User: The target is a response regulatory domain-containing protein from unclassified candidate division Zixibacteria.

Target sequence: MKNILIVDDEEDIRSLYQCELEGEGYKTHSVASGEEALQFIGADTSVDLVILDIKMGLLDGLQVLERLRGMKSDLPVILNSAYSTYKNNFTSWLADAYLVKSPNLDELKTQVKELLAP

Starting minibinder sequence: SEVRELKRRMREFVMRILSALKNPKIRDLRRPLFKDLFELFDDFERTGGPEVKALAAKLRPKLKVKEKEIDAAVAAEEAQ

Modelled complex:
Amino acid sequence: MKNILIVDDEEDIRSLYQCELEGEGYKTHSVASGEEALQFIGADTSVDLVILDIKMGLLDGLQVLERLRGMKSDLPVILNSAYSTYKNNFTSWLADAYLVKSPNLDELKTQVKELLAP
Amino acid sequence: SEVRELKRRMREFVMRILSALKNPKIRDLRRPLFKDLFELFDDFERTGGPEVKALAAKLRPKLKVKEKEIDAAVAAEEAQ
């Protein structure tokens, strides 16, 4: 069973994504901030993929992504943003996929399945 | 897989380039780093299977655009 970490400061997003991804057979955990994400992954937890929001309070998702690559260079990361404009930021190239937030989660589920494939 | 390997090695170069850009004293290290990154793409385009060849070909022009944007930004800062 694969473990997915969802990082988003909006509780409704965390709840929706956890419900939908658990329905696909994944185990999920969610945190509200980049600092919590870094602590969770640094505690040697079993995380197979991260879904990472860019716009979060003090430590934005691009900063979190850069730090994650220094900690776990092979951990798949999907950036998930309300805005398409961050695709042009060079740091976003550290992610495995970039998704614009949508009420339709089919593309997210597809990317998760592809990135977790052996 | 070759796709995962290309992505992994590409990210290592991107990290090193980002690190170089944060310090004006070592910013010029981006030049050999970009050169090595393009050579990585050349290697996969020459010797990889169809999937990784297609990925490298798709990403190469985007990388060239990013390199030019970074060079222009550095030049603008140095002119100040």

Expert: All structures and binding outcomes here are computed, not measured.

User: What does I26T+K68A do to the starting binder?

Expert: Predicted binding is essentially unchanged, so the starting design remains the reference. Binder position 26 lies in a loop and position 68 in helix 3, and neither makes lasting contact with the target before or after.

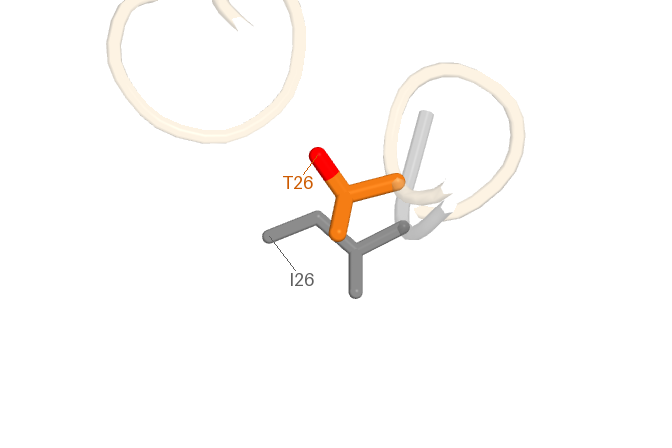
I26T, with no target residue near enough to draw; close-ups show the old side chain in gray, the new in orange and target residues in blue. In every panel, a dashed line is a polar contact in that particular model; the text goes by what most predictions agree on, which may be fewer bonds.

User: How about M10I+K62H?

Expert: This candidate comes out level in the prediction, and the reference stays. Binder M10 in helix 1 and K62 in helix 3 both rest against target W93, as do their replacements. That ring seems to accept some variety in its neighbors.

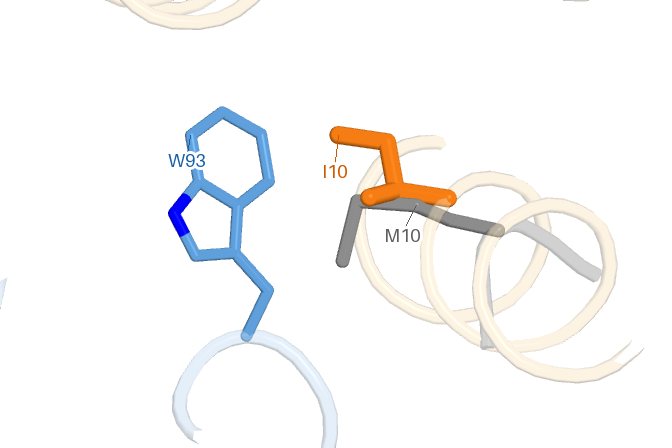
M10I beside target W93.

User: And L18Y+K66A?

Expert: It is far less likely to bind, by the model, which cannot place it reliably on the target. In the reference, binder L18 in helix 1 lies against target F90 and T91, while binder K66 in helix 3 touches F90 and hydrogen-bonds to the backbone of target N88. Tyrosine may be too bulky, or alanine too small to cover F90, but the effects cannot be separated. Neither edit is kept.

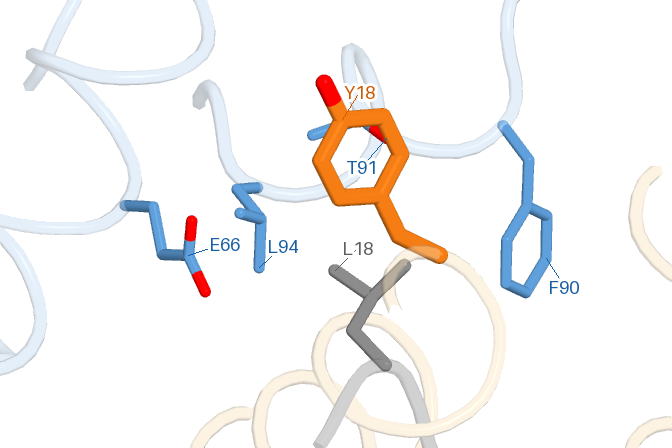
L18Y with target E66, F90, T91 and L94.

User: What happens with R4K+L59V?

Expert: The prediction hardly moves, so the reference stands. In helix 1, binder R4 hydrogen-bonds to the backbone of target L115 and A117, whereas lysine only grazes E114, A117 and P118. Binder R11 also stops leaning on target R69. In helix 3, V59 sits more firmly against target W93 than L59 does. These changes may cancel, or each may matter little.

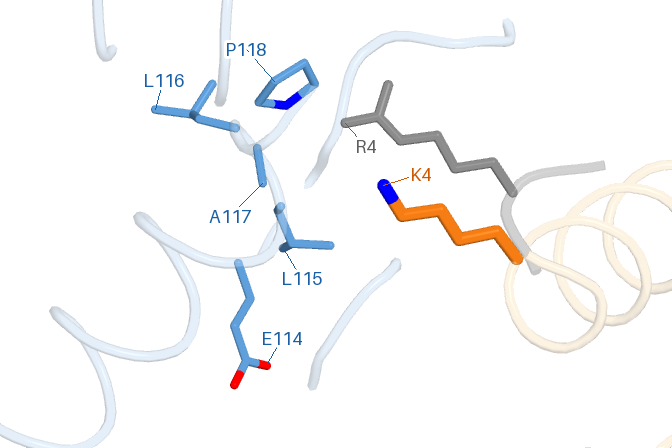
R4K near target residues E114 to P118.

User: What about K66D alone?

Expert: It is predicted to bind much more tightly and becomes the reference. The binder gives up lysine's hydrogen bond to the target N88 backbone, but aspartate keeps the contact with F90 and forms a hydrogen bond to W93. A carboxylate can accept a hydrogen bond from tryptophan's ring NH, which lysine cannot, and that plausibly explains the gain.

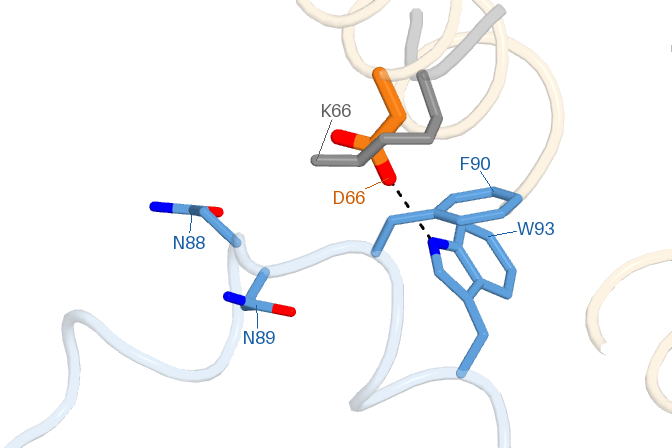
K66D with target N88, N89, F90 and W93.

User: How does I26T fare by itself on this reference?

Expert: It comes out behind in the prediction and is dropped. The binder's loop position stays clear of the target with either side chain, although binder I70 and A73 now reach target Y86. The contacts do not explain the decline. The earlier, neutral candidate with I26T also had K68A and lacked D66, so context may matter.

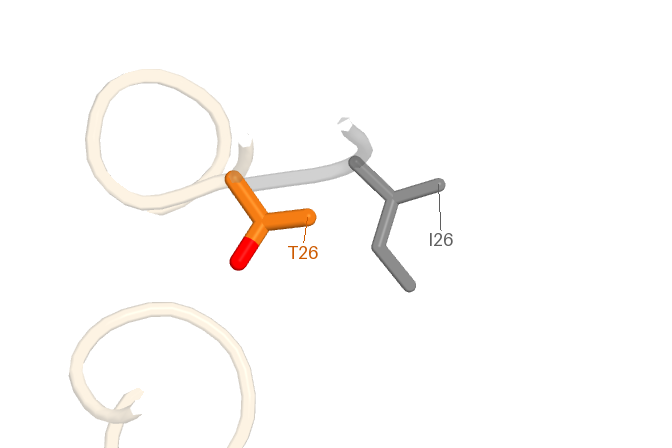
I26T, with no target residue within drawing range.

User: What does K7R+E69R do?

Expert: The model finds this candidate more likely to bind, and both edits enter the reference. In helix 1, binder K7 only brushes target D96, while arginine lies against it and hydrogen-bonds to its backbone. In helix 3, binder E69 has no lasting partner, but arginine reaches target N88 and hydrogen-bonds to it. Binder R11 also gains a salt bridge to target D74. Arginine's reach and hydrogen-bond donors could help at either site, and this comparison cannot divide the credit.

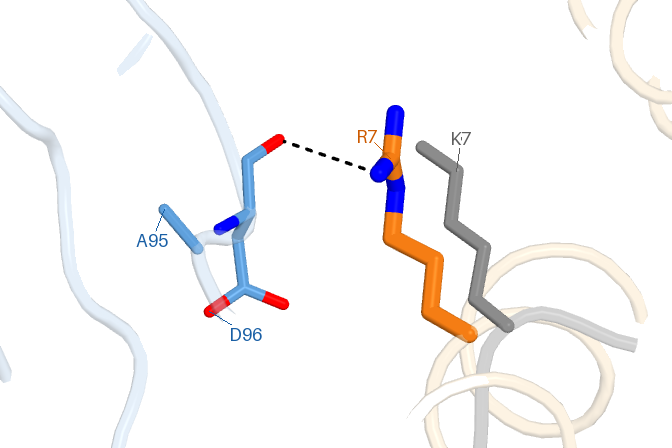
K7R next to target A95 and D96.

User: And V14Q?

Expert: The prediction puts it far behind, so the reference keeps valine. Binder V14, in helix 1, nestles among target F90, W93 and L94, but glutamine touches only W93. The binder shifts: its M10 leaves W93, its I17 moves onto that ring, and its R4 replaces R11 in the salt bridge to target D74. A longer, polar side chain probably fits poorly in this hydrophobic patch.

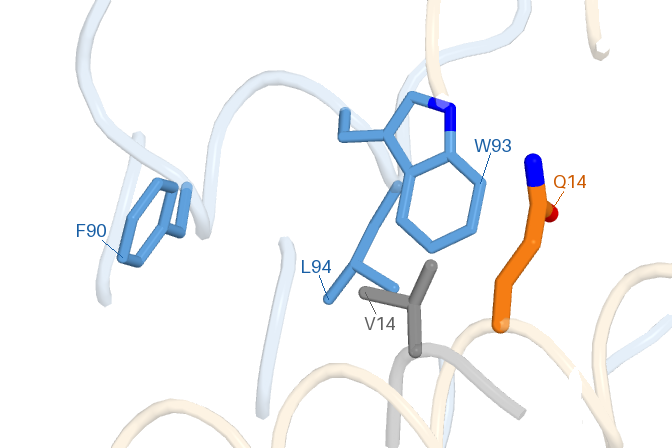
V14Q among target F90, W93 and L94.

User: What about R4E+V14I?

Expert: This pair is predicted to bind more weakly and is not kept. Binder I14 retains valine's contacts with target F90, W93 and L94, while E4 loses arginine's hydrogen bond to the target A117 backbone. Glutamate cannot donate that bond, which makes it a plausible cause, though isoleucine's extra bulk could also contribute.

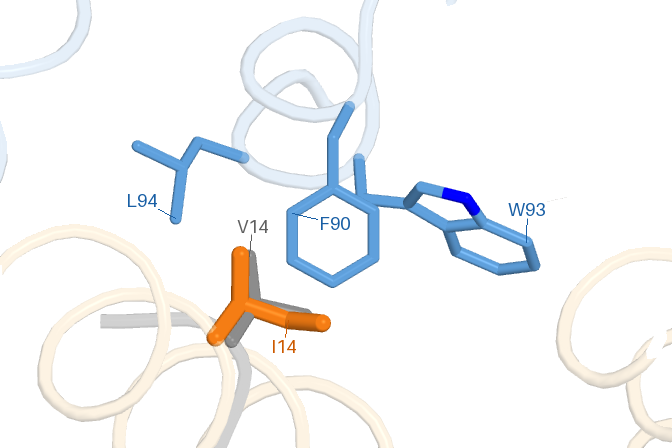
V14I with target F90, W93 and L94.

User: How does M15V+D66R compare?

Expert: It falls far behind in the prediction, and the reference is unchanged. Binder M15 stretches from helix 1 across target E66, R69 and L94, whereas the shorter valine just skims L94. At binder position 66, arginine touches target N88, F90 and W93 and bonds to the K87 backbone, but the hydrogen bond to W93 is gone. Binder K62 also loses its own bond to that backbone. Either edit could be responsible, and the new contacts apparently do not compensate.

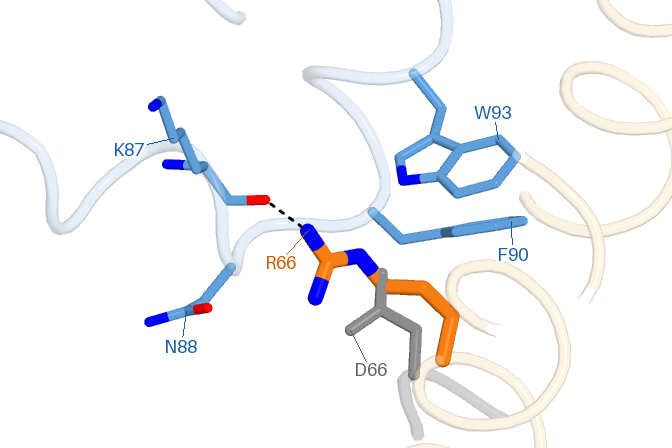
D66R with target K87, N88, F90 and W93.

User: What if binder position 7 goes back to lysine, with R7K?

Expert: Binding is predicted to stay about the same, and the reference retains R7. Lysine loses the hydrogen bond to the target D96 backbone and only grazes that residue, while binder R11 loses its salt bridge to target D74. Those interactions therefore look dispensable here, which suggests that E69R supplies most of the gain from K7R+E69R.

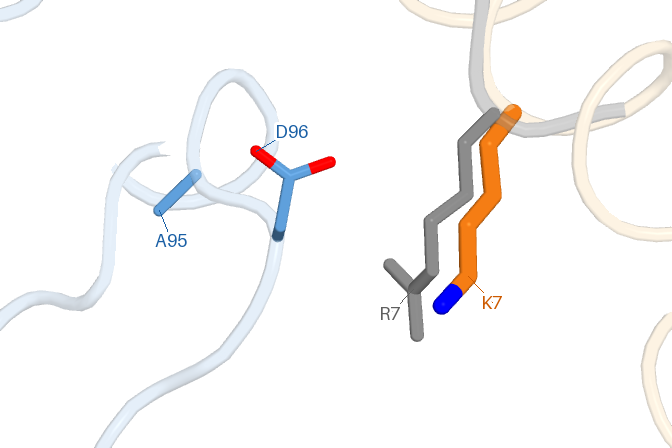
R7K beside target A95 and D96.

User: And R4K+M10Y?

Expert: By the model, it is much less likely to bind, and no dependable binding arrangement emerges. The reference keeps binder R4, bonded to the target A117 backbone, and M10, against target W93. Since R4K and M10I each appear in earlier neutral candidates, suspicion falls on tyrosine's large, rigid ring crowding W93, although nothing isolates that edit.

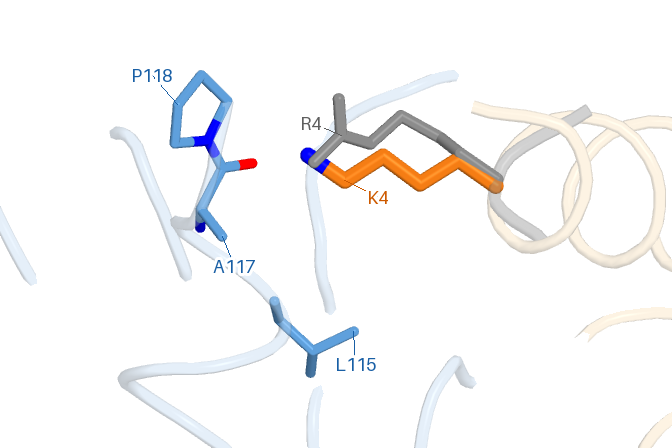
R4K near target L115, A117 and P118, with the candidate laid onto the reference's pose.

User: What does K25E+P61A do?

Expert: It comes out ahead in the prediction and becomes the reference. Neither binder position, 25 in a loop or 61 in helix 3, has a lasting target contact before or after. Elsewhere, binder F41 now meets target W93, and binder L63 meets target F90. Replacing a proline may let helix 3 settle more regularly, but that is an inference, and the charge reversal may also play a part.

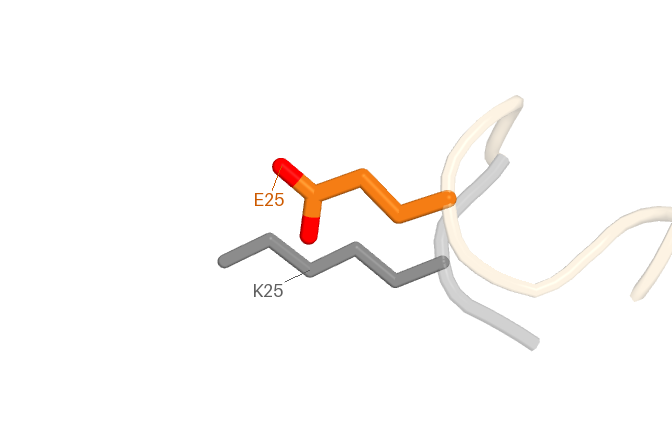
K25E, with no target residue close enough to show.

User: How about R11M?

Expert: The candidate is predicted to bind much more weakly and is set aside. From helix 1, binder R11 forms salt bridges with target D74 and D96 and a hydrogen bond to the S73 backbone. Methionine keeps only the contacts with target R69 and L94, and binder R4 also loses its bond to the target A117 backbone. The polar interactions seem to outweigh any repulsion between binder R11 and target R69.

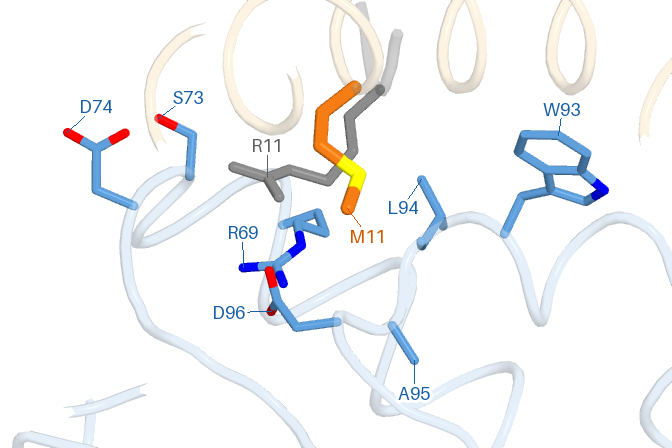
R11M with target R69, S73, D74, L94 and D96.

User: And F41V?

Expert: The model rates it less likely to bind, so phenylalanine stays. Binder F41 reaches from helix 2 to target W93, and valine falls short. Binder L63 also loses touch with target F90. Binder D66 gains contact with F90 and binder R69 a hydrogen bond to target N88, but these apparently do not replace the hydrophobic packing.

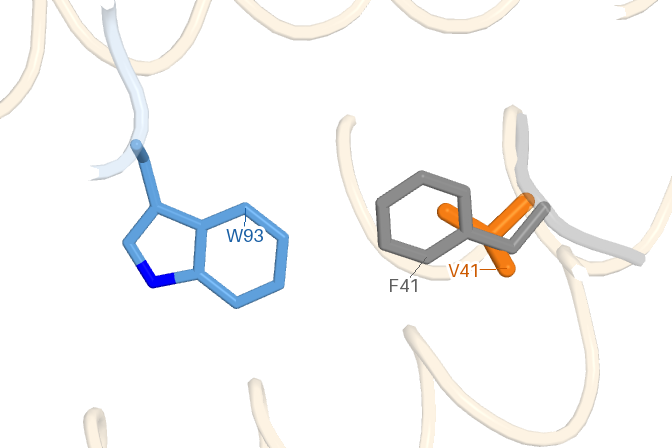
F41V near target W93.

User: What does R69W do in the binder?

Expert: It comes out far behind in the prediction and is not adopted. Binder R69 lies against target N88, while tryptophan finds no lasting partner. Glutamate also lacks one at this position, so a long, flexible, positive side chain seems better suited to this polar spot. The contact change alone hardly explains so large a drop.

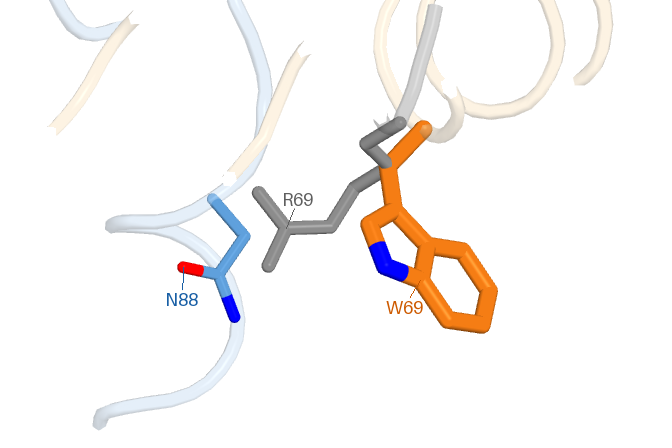
R69W near target N88.

User: Which design is best overall, and what does this target want from a binder?

Expert: The best carries K7R+K25E+P61A+K66D+E69R. It is predicted to bind much more tightly than the start, with a confidently modelled interface.

Final sequence: SEVRELRRRMREFVMRILSALKNPEIRDLRRPLFKDLFELFDDFERTGGPEVKALAAKLRAKLKVDEKRIDAAVAAEEAQ

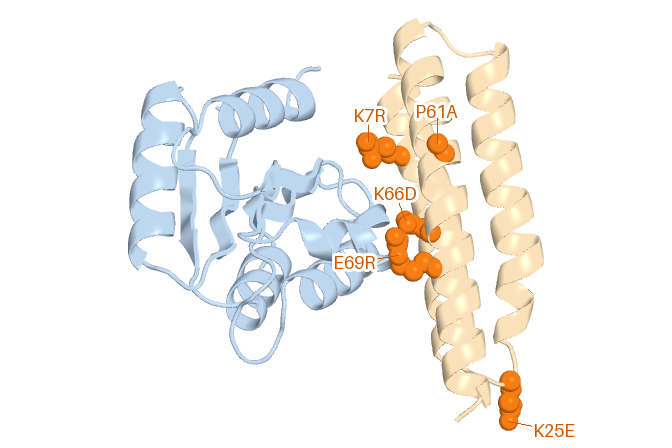
The final complex, with the target in pale blue, the binder in pale orange and the side chains that differ from the start as orange spheres.

The predictions favor a close hydrophobic fit around target F90, W93 and L94. Binder V14 touches all three and appears best kept small and nonpolar. Binder M10, M15, L18 and F41 surround it, along with I17, F34, L63 and I70, which are never edited.

Around that core, they favor specific polar partners: aspartate at binder position 66 to hydrogen-bond with target W93, arginine at 11 for target D74, D96 and the S73 backbone, and arginine at 69 beside target N88. Binder positions 4 and 7 seem to accept either arginine or lysine. Binder E25 and A61 help as a pair without touching the target.

The predictions argue against glutamine at binder position 14, methionine at 11, valine at 41, tryptophan at 69, a return to lysine at 66 and, with D66 present, threonine at 26. Tyrosine at 10 or 18, valine at 15, glutamate at 4 and alanine or arginine at 66 also look unfavorable, though each appears only alongside another edit.